The target was a DUF6287 domain-containing protein from Streptococcus: MASEQTSSGDLNIDQILNGDYTSLAGTWKNGRGQTFEFSDEGMLEGMNISSPRESSYGTVTLACGAANGAPGGFAIEVYPTGVKNPKGDHSDSSQTRLIAGQQFIDFPAEAYYYRE

The starting binder was an antibody Fv: VH: DVQLQESGPSLVKPSQTLSLTCSVTGDSIKRKYWSWIRKFPGNRLEYMGYVISKGDTHYNPSLKSRISITRDTSKNQYYLDLNSVTTEDTATYYCANGRLDYWGQGTLVTVSA VL: DIVLTQSPATLSVTPGNSVSLSCRASQSVIMFLHWYQQKSHESPRLLIKAASERVSGIPSRFSGSGSGTDFTLSINSVETEDFGMYFCQQDFNNSYTFGGGTKLEIK

Computed backbone of the complex, before any changes:
């Protein structure tokens, strides 16, 4: 039986760009112990994920706002394997990872979320 | 490159349905978002809505009772129907991709008795 | 409903001078704010996406800045082909709205 369950391609960027977030499903954890828990449909509890857009350097940016429309929220930037943050990349780029924030900057290594 | 082209009547009578076609080349409408936008006299832009893969739609709430966006993937076309038009619906209508980085040339639709 | 307010409504400038155009959102859109140019008899053209990312092929004299509620489009050394309308647009939280526009015209 083949045992390969995840790879750098377990995210489906084309589906994400088309509004299907199911490949995000599961738990992602950063070096500070913070987590994202995505449902089987790739959604966060109480939040809407929308407005997927590919960046000029190969990431995908997602808008995460409150499901009830309340002000506030953040962006998620999805880094496929091999794609680096052009502002400086302290992550393990051999893995798919996420960053969350209000703008794109050079982030410390522990800010990046990896699939658990 | 993606190219989009609007087609349809330029004159519609009040209370009728405004119907437009967007023909897309250079990409498949089976994927991604496909949008309709209009520009009123006086340079005000209004986002009308989109259709996405599998035919799901999202509409501007101000139009939701009157708007329908549909598609025909075999023709690589998507459509705007706006019901019960009034003179306030006179505008230049554009089709565009979901990211709004490729736009059609626009078509002026005048609503007049 | 997120309202985008652009100012000024009209900006008269002599070619060669620099200008800044303002867009203010009624609530935070994070960086999900985009800038378009529309010249007479043309379709809108995307200049800047995600507040500050210049689209490929757009001249370097165009730049964008800001986040949250306050955004600026800057044009350094305006050229005669830059005259026309400028719109901001947001797509945060599956909401899509445009600002009212700024007309850039020759002084």
């Amino acid at each position: 039986m083949a045992s390969e369950q995840t790879s750098s391609g377990d995210l489906n960027i084309d589906q994400i760009l088309n509004g299907d977030y199911t490949s995000l499903a599961g738990t992602w954890k950063n070096g500070r112990g913070q987590t994202f828990e995505f449902s089987d449909e790739g959604m966060l509890e109480g939040m809407n994920i929308s407005s997927p857009r590919e960046s000029s350097y190969g990431t995908v940016t997602l808008a995460c706002g409150a499901a009830n429309g309340a002000p506030g929220g953040f962006a998620i930037e999805v880094y496929p394997t091999g794609v680096k943050n052009p502002k400086g990349d302290h992550s393990d780029s051999s893995q798919t990872r996420l960053i969350a924030g209000q703008q794109f900057i050079d982030f410390p290594a522990e800010a990046y979320y990896y699939r658990e | 490159d993606v190219q989009l082209q609007e087609s349809g009547p330029s004159l519609v009578k009040p209370s009728q349905t405004l119907s437009l076609t967007c023909s897309v080349t250079g990409d498949s409408i089976k994927r991604k978002y496909w949008s309709w936008i209009r520009k009123f006299p006086g340079n005000r832009l209004e986002y009308m809505g989109y259709v996405i893969s599998k035919g799901d739609t999202h509409y501007n709430p101000s139009l939701k009772s009157r708007i329908s966006i549909t598609r025909d993937t075999s023709k690589n076309q998507y459509y705007l129907d706006l019901n019960s038009v009034t003179t306030e619906d006179t505008a230049t209508y554009y089709c565009a991709n979901g990211r709004l980085d490729y736009w059609g040339q626009g078509t002026l639709v005048t609503v007049s008795a | 409903d997120i309202v985008l307010t652009q100012s000024p409504a009209t900006l008269s400038v002599t070619p060669g001078n620099s200008v800044s155009l303002s867009c203010r959102a009624s609530q935070s859109v994070i960086m999900f704010l985009h800038w378009y140019q529309q010249k007479s008899h043309e379709s809108p053209r995307l200049l800047i996406k995600a507040a500050s990312e210049r689209v490929s092929g757009i001249p370097s004299r165009f730049s964008g800045s800001g986040s949250g509620t306050d955004f600026t489009l800057s044009i350094n050394s305006v050229e005669t082909e830059d005259f026309g309308m400028y719109f901001c647009q947001q797509d945060f939280n599956n909401s899509y709205t445009f600002g009212g526009g700024t007309k850039l015209e020759i002084k």

Binder residues are marked HC (heavy chain) or LC (light chain) and numbered sequentially along each chain; unmarked residues are the target's. Every structure here was modelled, and every verdict on binding came from a computed assessment of the interface, not an experiment.

The site lay mostly on strands and loops. The HC reached the target's helical Asp14 and Asn18, and both chains met Arg53. The LC covered Ser50, Ser51 and Ser56, a patch of small residues around Ala63, and the loop bearing Phe104. Each mutant was built on and compared with the incumbent, the best design so far.

## LC E53Y

LC E53Y gave a large predicted loss. In CDR-L2, the glutamate had hydrogen-bonded to both the backbone and side chain of target Ser56. With tyrosine, the complex could not be modelled reliably. A bulky neutral ring may be a poor substitute for a carboxylate accepting those bonds.

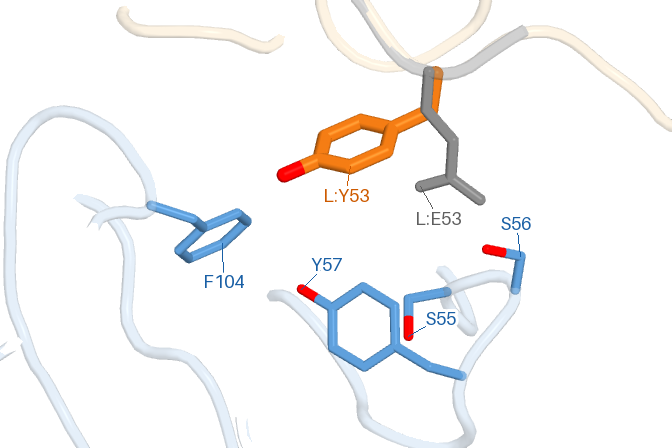
LC E53Y is overlaid on the earlier pose near Ser56 and Tyr57, with the old side chain gray, the new one orange and target residues blue. Only one of the repeated predictions is pictured each time, with dashes for its possible hydrogen bonds; the description keeps to bonds found in a majority of the models.

## HC S53Y, LC I30Y and LC N93R

Together, HC S53Y, LC I30Y and LC N93R ranked far worse. HC Tyr53 leaned on Asn18, which the serine had only grazed, and LC Tyr30 bonded to the Gly73 backbone but left Phe74. LC Arg93 reached Gly69 and Ala70, abandoning the asparagine's hydrogen bonds to Asn48 and Ala66. The new contacts apparently did not repay those lost, though no single replacement could be blamed.

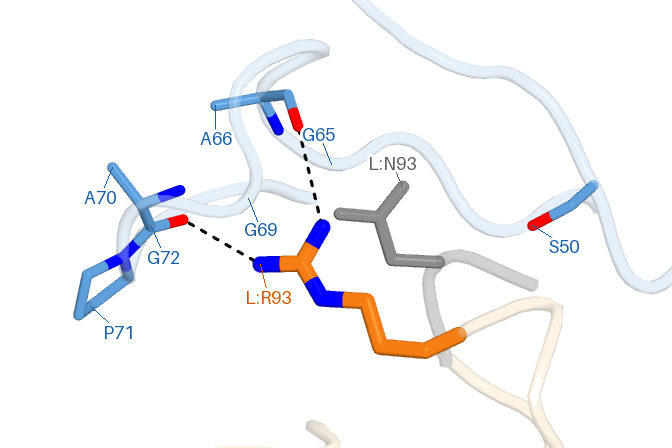
LC N93R is shown beside target Gly65, Ala66, Gly69 and Ala70.

## LC I30V

LC I30V brought a predicted gain and became the incumbent. Shorter by one carbon, this CDR-L1 side chain still rested against Phe74 and Gln102 but left Gly73, while neighbouring LC Met31 picked up Thr61. A compact hydrophobic group may fit more comfortably here.

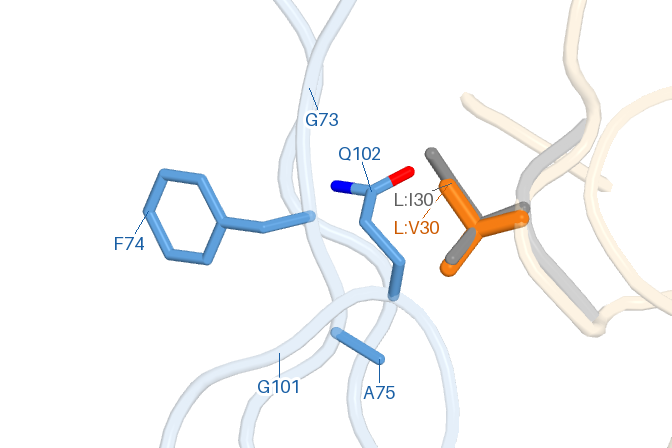
LC I30V is shown against target Gly73, Phe74 and Gln102.

## HC R99N

HC R99N left the ranking essentially unchanged and was not adopted. Asparagine preserved this CDR-H3 position's packing and backbone hydrogen bond with Arg53, and HC Asp101 gained a salt bridge to that residue. A bond made through the backbone needs no particular side chain, which may explain the tolerance.

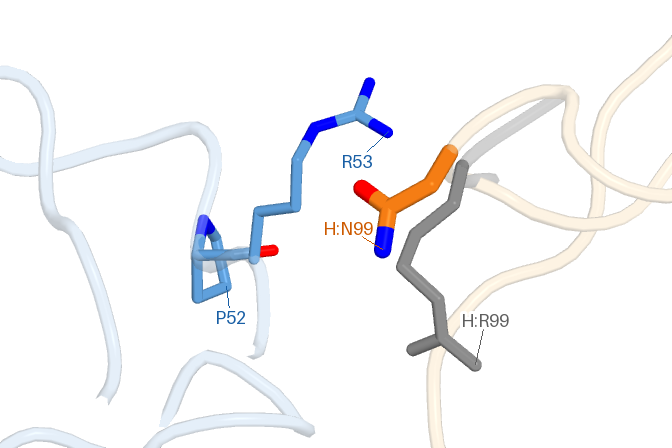
HC R99N is shown beside target Pro52 and Arg53.

## LC N94T

The LC N94T mutant ranked about level with the incumbent, which stayed. The position's backbone bond to Ser50 disappeared, as did the contacts of LC Asn93 with Asn48, Gly65 and Ala66. A new salt bridge from HC Asp101 to Arg53 may have compensated, but the contacts did not clearly explain the tie.

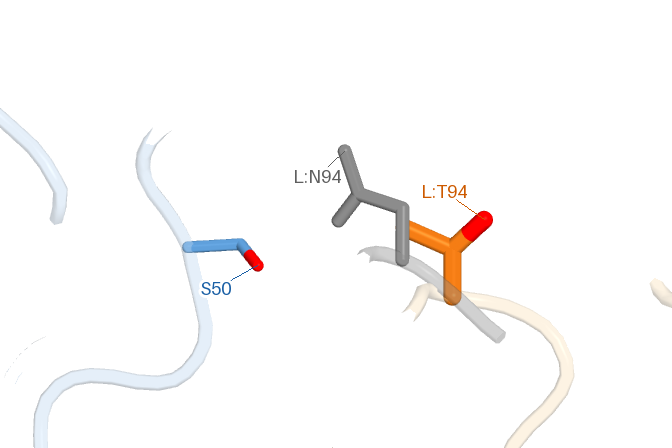
LC N94T is shown next to target Ser50.

## HC K32W

A large predicted loss followed HC K32W. The CDR-H1 lysine had bonded through its backbone to Asn18, whereas tryptophan lay against Asn68. HC Arg99 and LC Lys49 both lost their packing on Arg53, suggesting that accommodating the large ring shifted the wider interface.

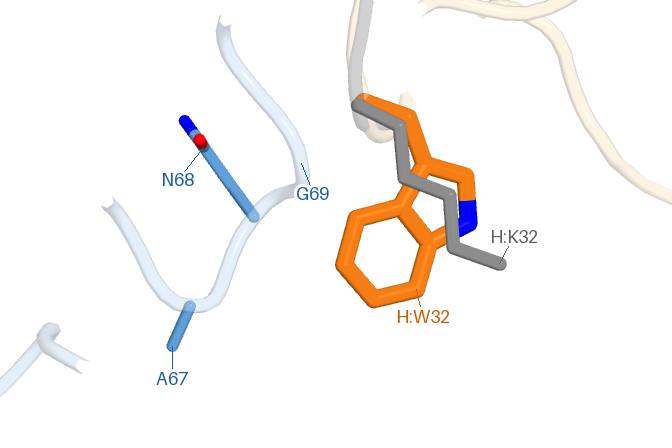
HC K32W is shown near target Ala67, Asn68 and Gly69, with the old binder overlaid on the new pose.

## LC D91T

LC D91T ranked far worse. The CDR-L3 aspartate had formed a salt bridge with Arg53 and a backbone hydrogen bond to Ser51. The mutant had no dependable placement on the target, plausibly because neutral threonine cannot balance the arginine's charge.

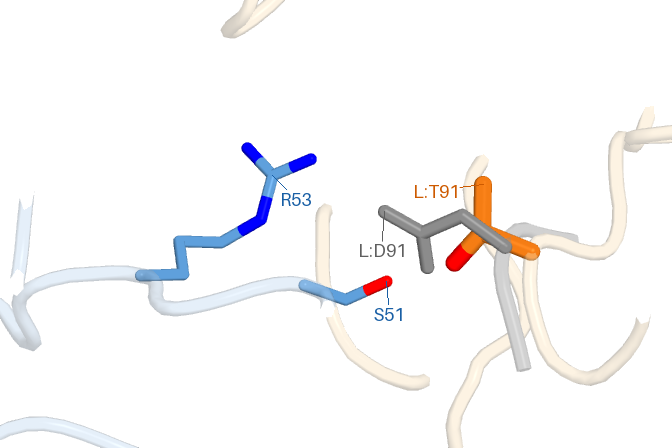
LC D91T is overlaid on the earlier pose beside target Ser51 and Arg53.

## LC D91H

With LC D91H, the predicted loss was again large, and the binding mode was uncertain. Histidine can form hydrogen bonds, but it is bulkier than aspartate and carries no negative charge. Polarity alone seemed insufficient opposite Arg53.

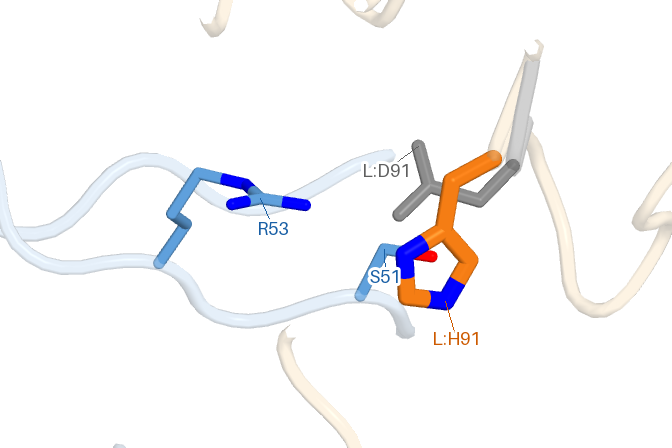
LC D91H is superimposed on the earlier pose near target Ser51 and Arg53.

## LC D91K

LC D91K fell far below the incumbent and yielded no trustworthy complex. Lysine reversed the charge facing Arg53, probably turning an attraction into a repulsion.

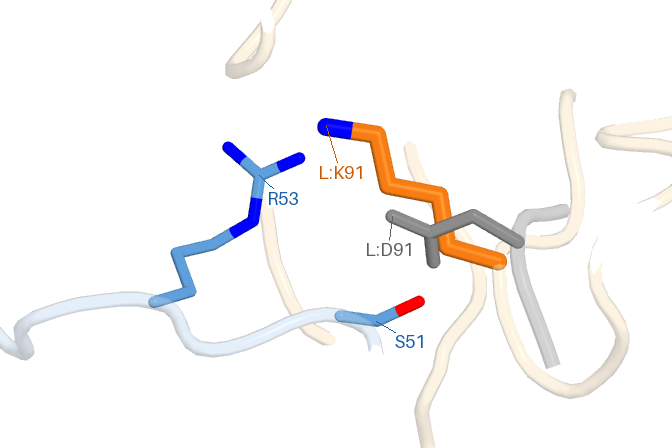
Target Ser51 and Arg53 are shown with LC D91K laid onto the earlier pose.

## LC F92A

LC F92A produced a large predicted loss. The CDR-L3 phenylalanine had covered Ala63, Cys64, Gly65 and Gly73; alanine merely brushed Ala63, and packing on Arg53 and Thr61 was lost elsewhere. Small target residues leave backbone exposed for a broad ring to lie on, and a methyl group probably could not span that surface.

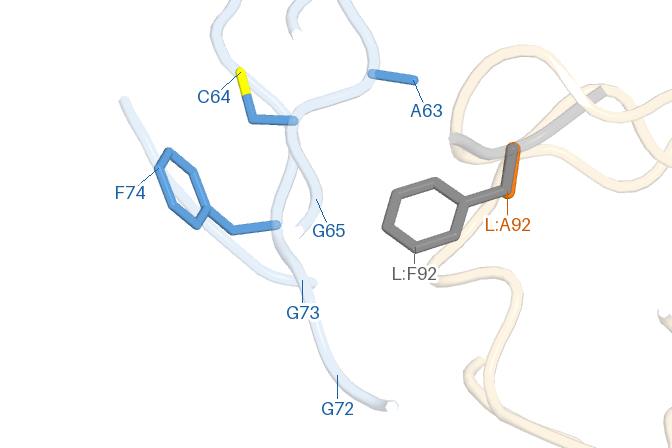
LC F92A is shown over target Ala63, Cys64, Gly65 and Gly73.

## LC N94F

LC N94F ranked better and joined LC I30V in the incumbent. The asparagine's backbone bond to Ser50 gave way to phenylalanine packing against Asn48 and Ser50. Even polar strand residues offer surface to a ring. Threonine had made no steady contact here and brought no gain, so the added packing was the likely benefit.

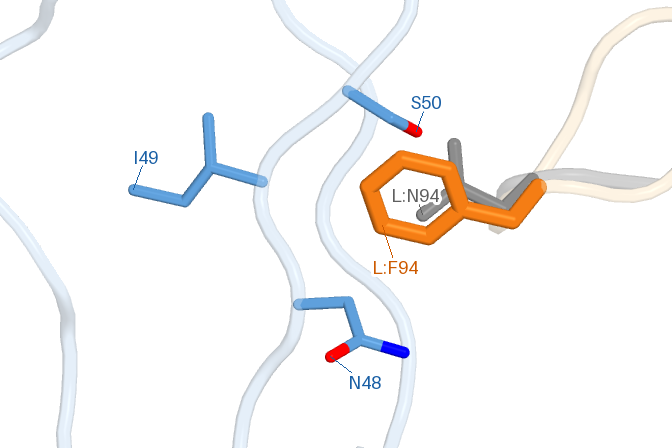
LC N94F is shown against target Asn48, Ile49 and Ser50.

## HC Y33D, LC F32L and LC N93T

Combining HC Y33D, LC F32L and LC N93T caused a large predicted loss, with no reliable docking. HC Tyr33 had contacted Asn18 and Pro52, LC Phe32 had covered Thr61 through Ala63 and Ala75, and LC Asn93 had bonded to Asn48, Ser50 and Ala66. Losing either ring or the amide could have been responsible.

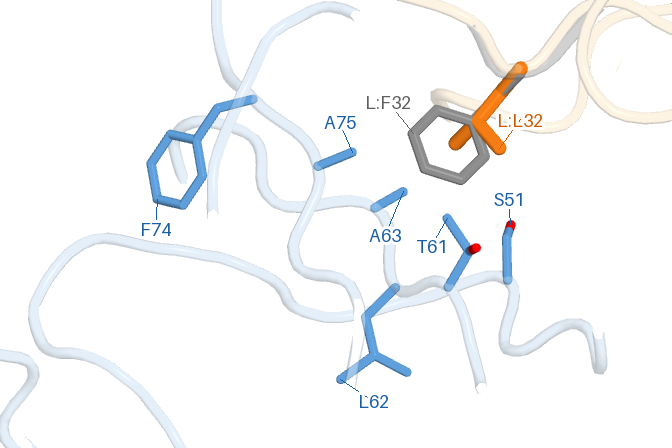
LC F32L is overlaid on the earlier pose near target Thr61, Leu62, Ala63 and Ala75.

## HC R99N, LC M31V and LC E53D

HC R99N, LC M31V and LC E53D together delivered a predicted gain, and all were carried forward. HC Asn99 kept the contacts with Arg53. LC Val31 gave up the methionine's Thr61 and Ala75 contacts, retained Phe104 and added Gln103. LC Asp53 kept the bond to the Ser56 backbone while adding packing and a side-chain bond there.

The shorter acid may suit that serine loop. HC R99N alone had been neutral in an earlier incumbent, hinting that the LC replacements mattered, but neither was tested separately.

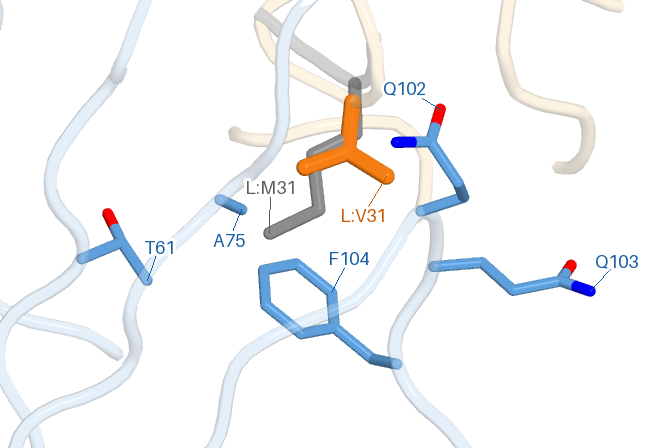
LC M31V is shown among target Thr61, Ala75, Gln103 and Phe104.

## HC Y33V, LC A50S and LC D53N

The mutant carrying HC Y33V, LC A50S and LC D53N ranked far worse and could not be placed with confidence. In the incumbent, HC Tyr33 only skimmed Pro52, LC Ala50 sat against Phe104, and LC Asp53 bonded to Ser56. Removing the ring, adding a hydroxyl beside Phe104 or neutralizing the acid might each have contributed.

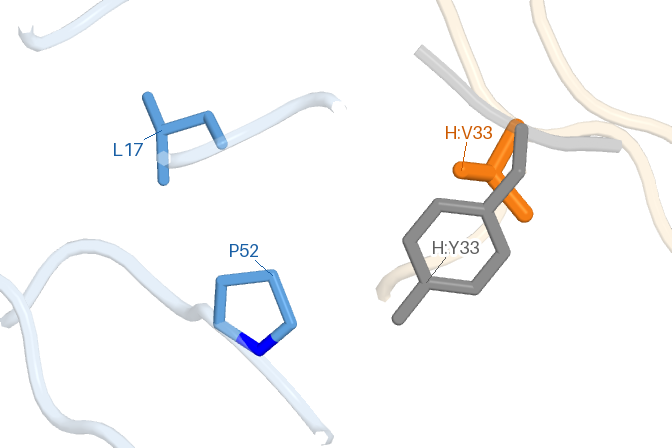
HC Y33V is overlaid on the earlier pose near target Leu17 and Pro52.

## LC F92L

LC F92L led to a large predicted loss. Where phenylalanine had lain across Ala63, Cys64, Gly65 and Gly72, leucine made only glancing contacts. Taken with the alanine result, this suggested that the patch needed the ring's reach and flatness as well as hydrophobicity.

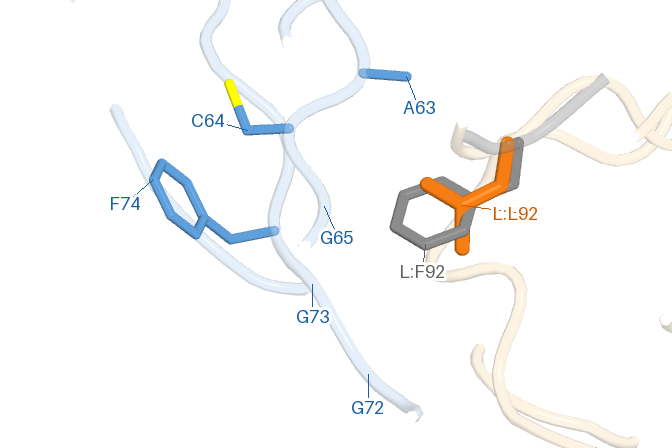
LC F92L is shown over target Ala63, Cys64, Gly65 and Gly72.

## HC K32H, LC R54Q and LC D91P

The ranking dropped steeply with HC K32H, LC R54Q and LC D91P, and no convincing complex emerged. HC Lys32 had bonded to Asn18, while LC Arg54 had hardly reached Ser56. Earlier mutants made the removal of LC Asp91, the partner of Arg53, the leading suspect, although this combination did not isolate it.

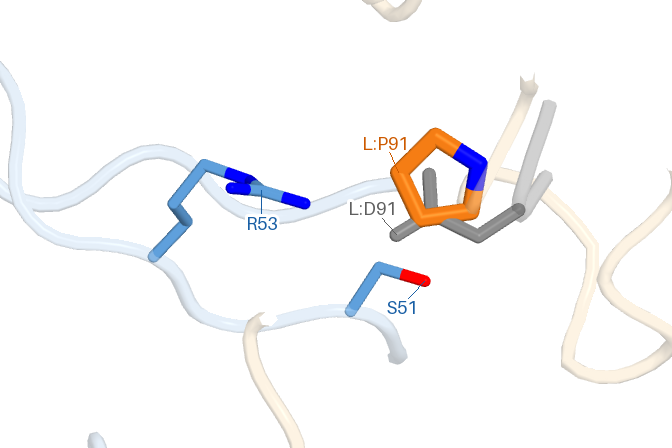
LC D91P is laid onto the earlier pose beside target Ser51 and Arg53.

## HC R31L, LC F32L and LC F92N

HC R31L, LC F32L and LC F92N jointly ranked far worse, leaving the pose unresolved. The replacements removed the arginine that had formed a salt bridge with Asp14 and both rings that had met at Ala63. Charge pairing and packing probably both suffered, in unknown proportions.

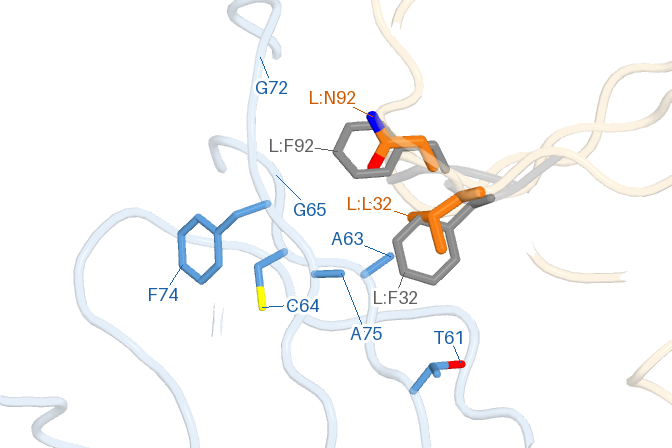
LC F32L and LC F92N are overlaid on the earlier pose near target Ala63, Cys64, Gly65 and Ala75.

## LC D91G

LC D91G gave a large predicted loss and no credible pose. Glycine has no side chain to clash, so crowding could not explain every result at this position. Loss of the salt bridge to Arg53 was the simplest shared explanation.

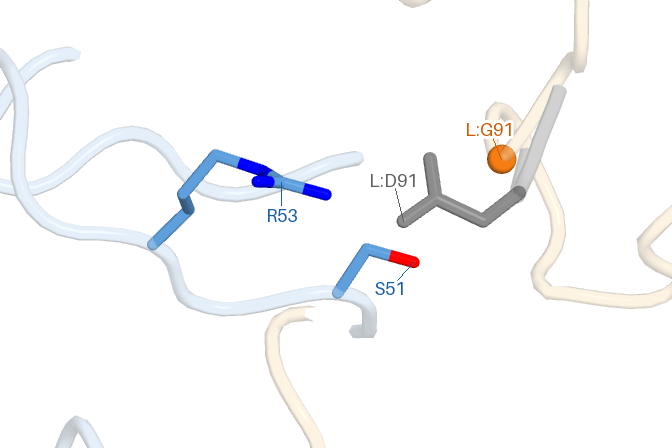
LC D91G is superimposed on the earlier pose beside target Ser51 and Arg53.

## The best design and what the predictions favored

The best design carried HC R99N with LC I30V, M31V, E53D and N94F. It ranked far better than the start, and its interface was predicted with confidence.

Its sequence was: VH: DVQLQESGPSLVKPSQTLSLTCSVTGDSIKRKYWSWIRKFPGNRLEYMGYVISKGDTHYNPSLKSRISITRDTSKNQYYLDLNSVTTEDTATYYCANGNLDYWGQGTLVTVSA VL: DIVLTQSPATLSVTPGNSVSLSCRASQSVVVFLHWYQQKSHESPRLLIKAASDRVSGIPSRFSGSGSGTDFTLSINSVETEDFGMYFCQQDFNFSYTFGGGTKLEIK

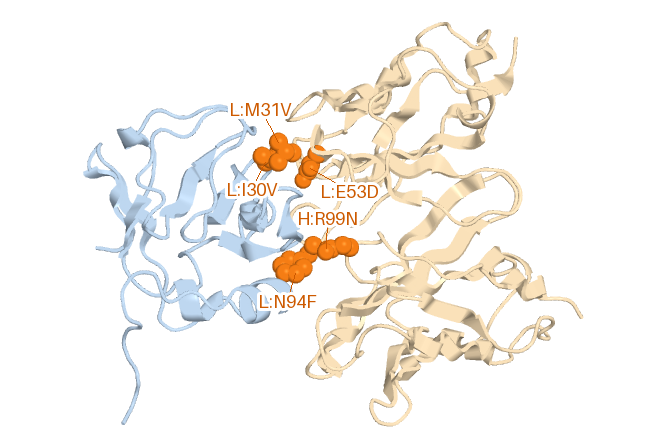
The whole final complex is shown with the target pale blue, the binder pale orange and side chains that differ from the start as orange spheres.

The predictions most clearly favored aspartate at LC 91, opposite target Arg53, and phenylalanine at LC 92, across Ala63 to Gly65. They also rewarded a compact valine at LC 30 beside Phe74 and an aromatic ring at LC 94 against Asn48 and Ser50. An acid at LC 53 appeared to suit Ser56, although aspartate there and valine at LC 31 were supported only as part of a combination.

HC Arg31 at Asp14, LC Phe32 at Ala63 and LC Asn93 at Asn48 looked worth keeping, but were changed only alongside other residues. HC 99 accepted either arginine or asparagine. The predictions argued against removing or reversing the charge at LC 91, trading the LC 92 ring for a smaller aliphatic group, and placing bulky aromatics at LC 53 or HC 32.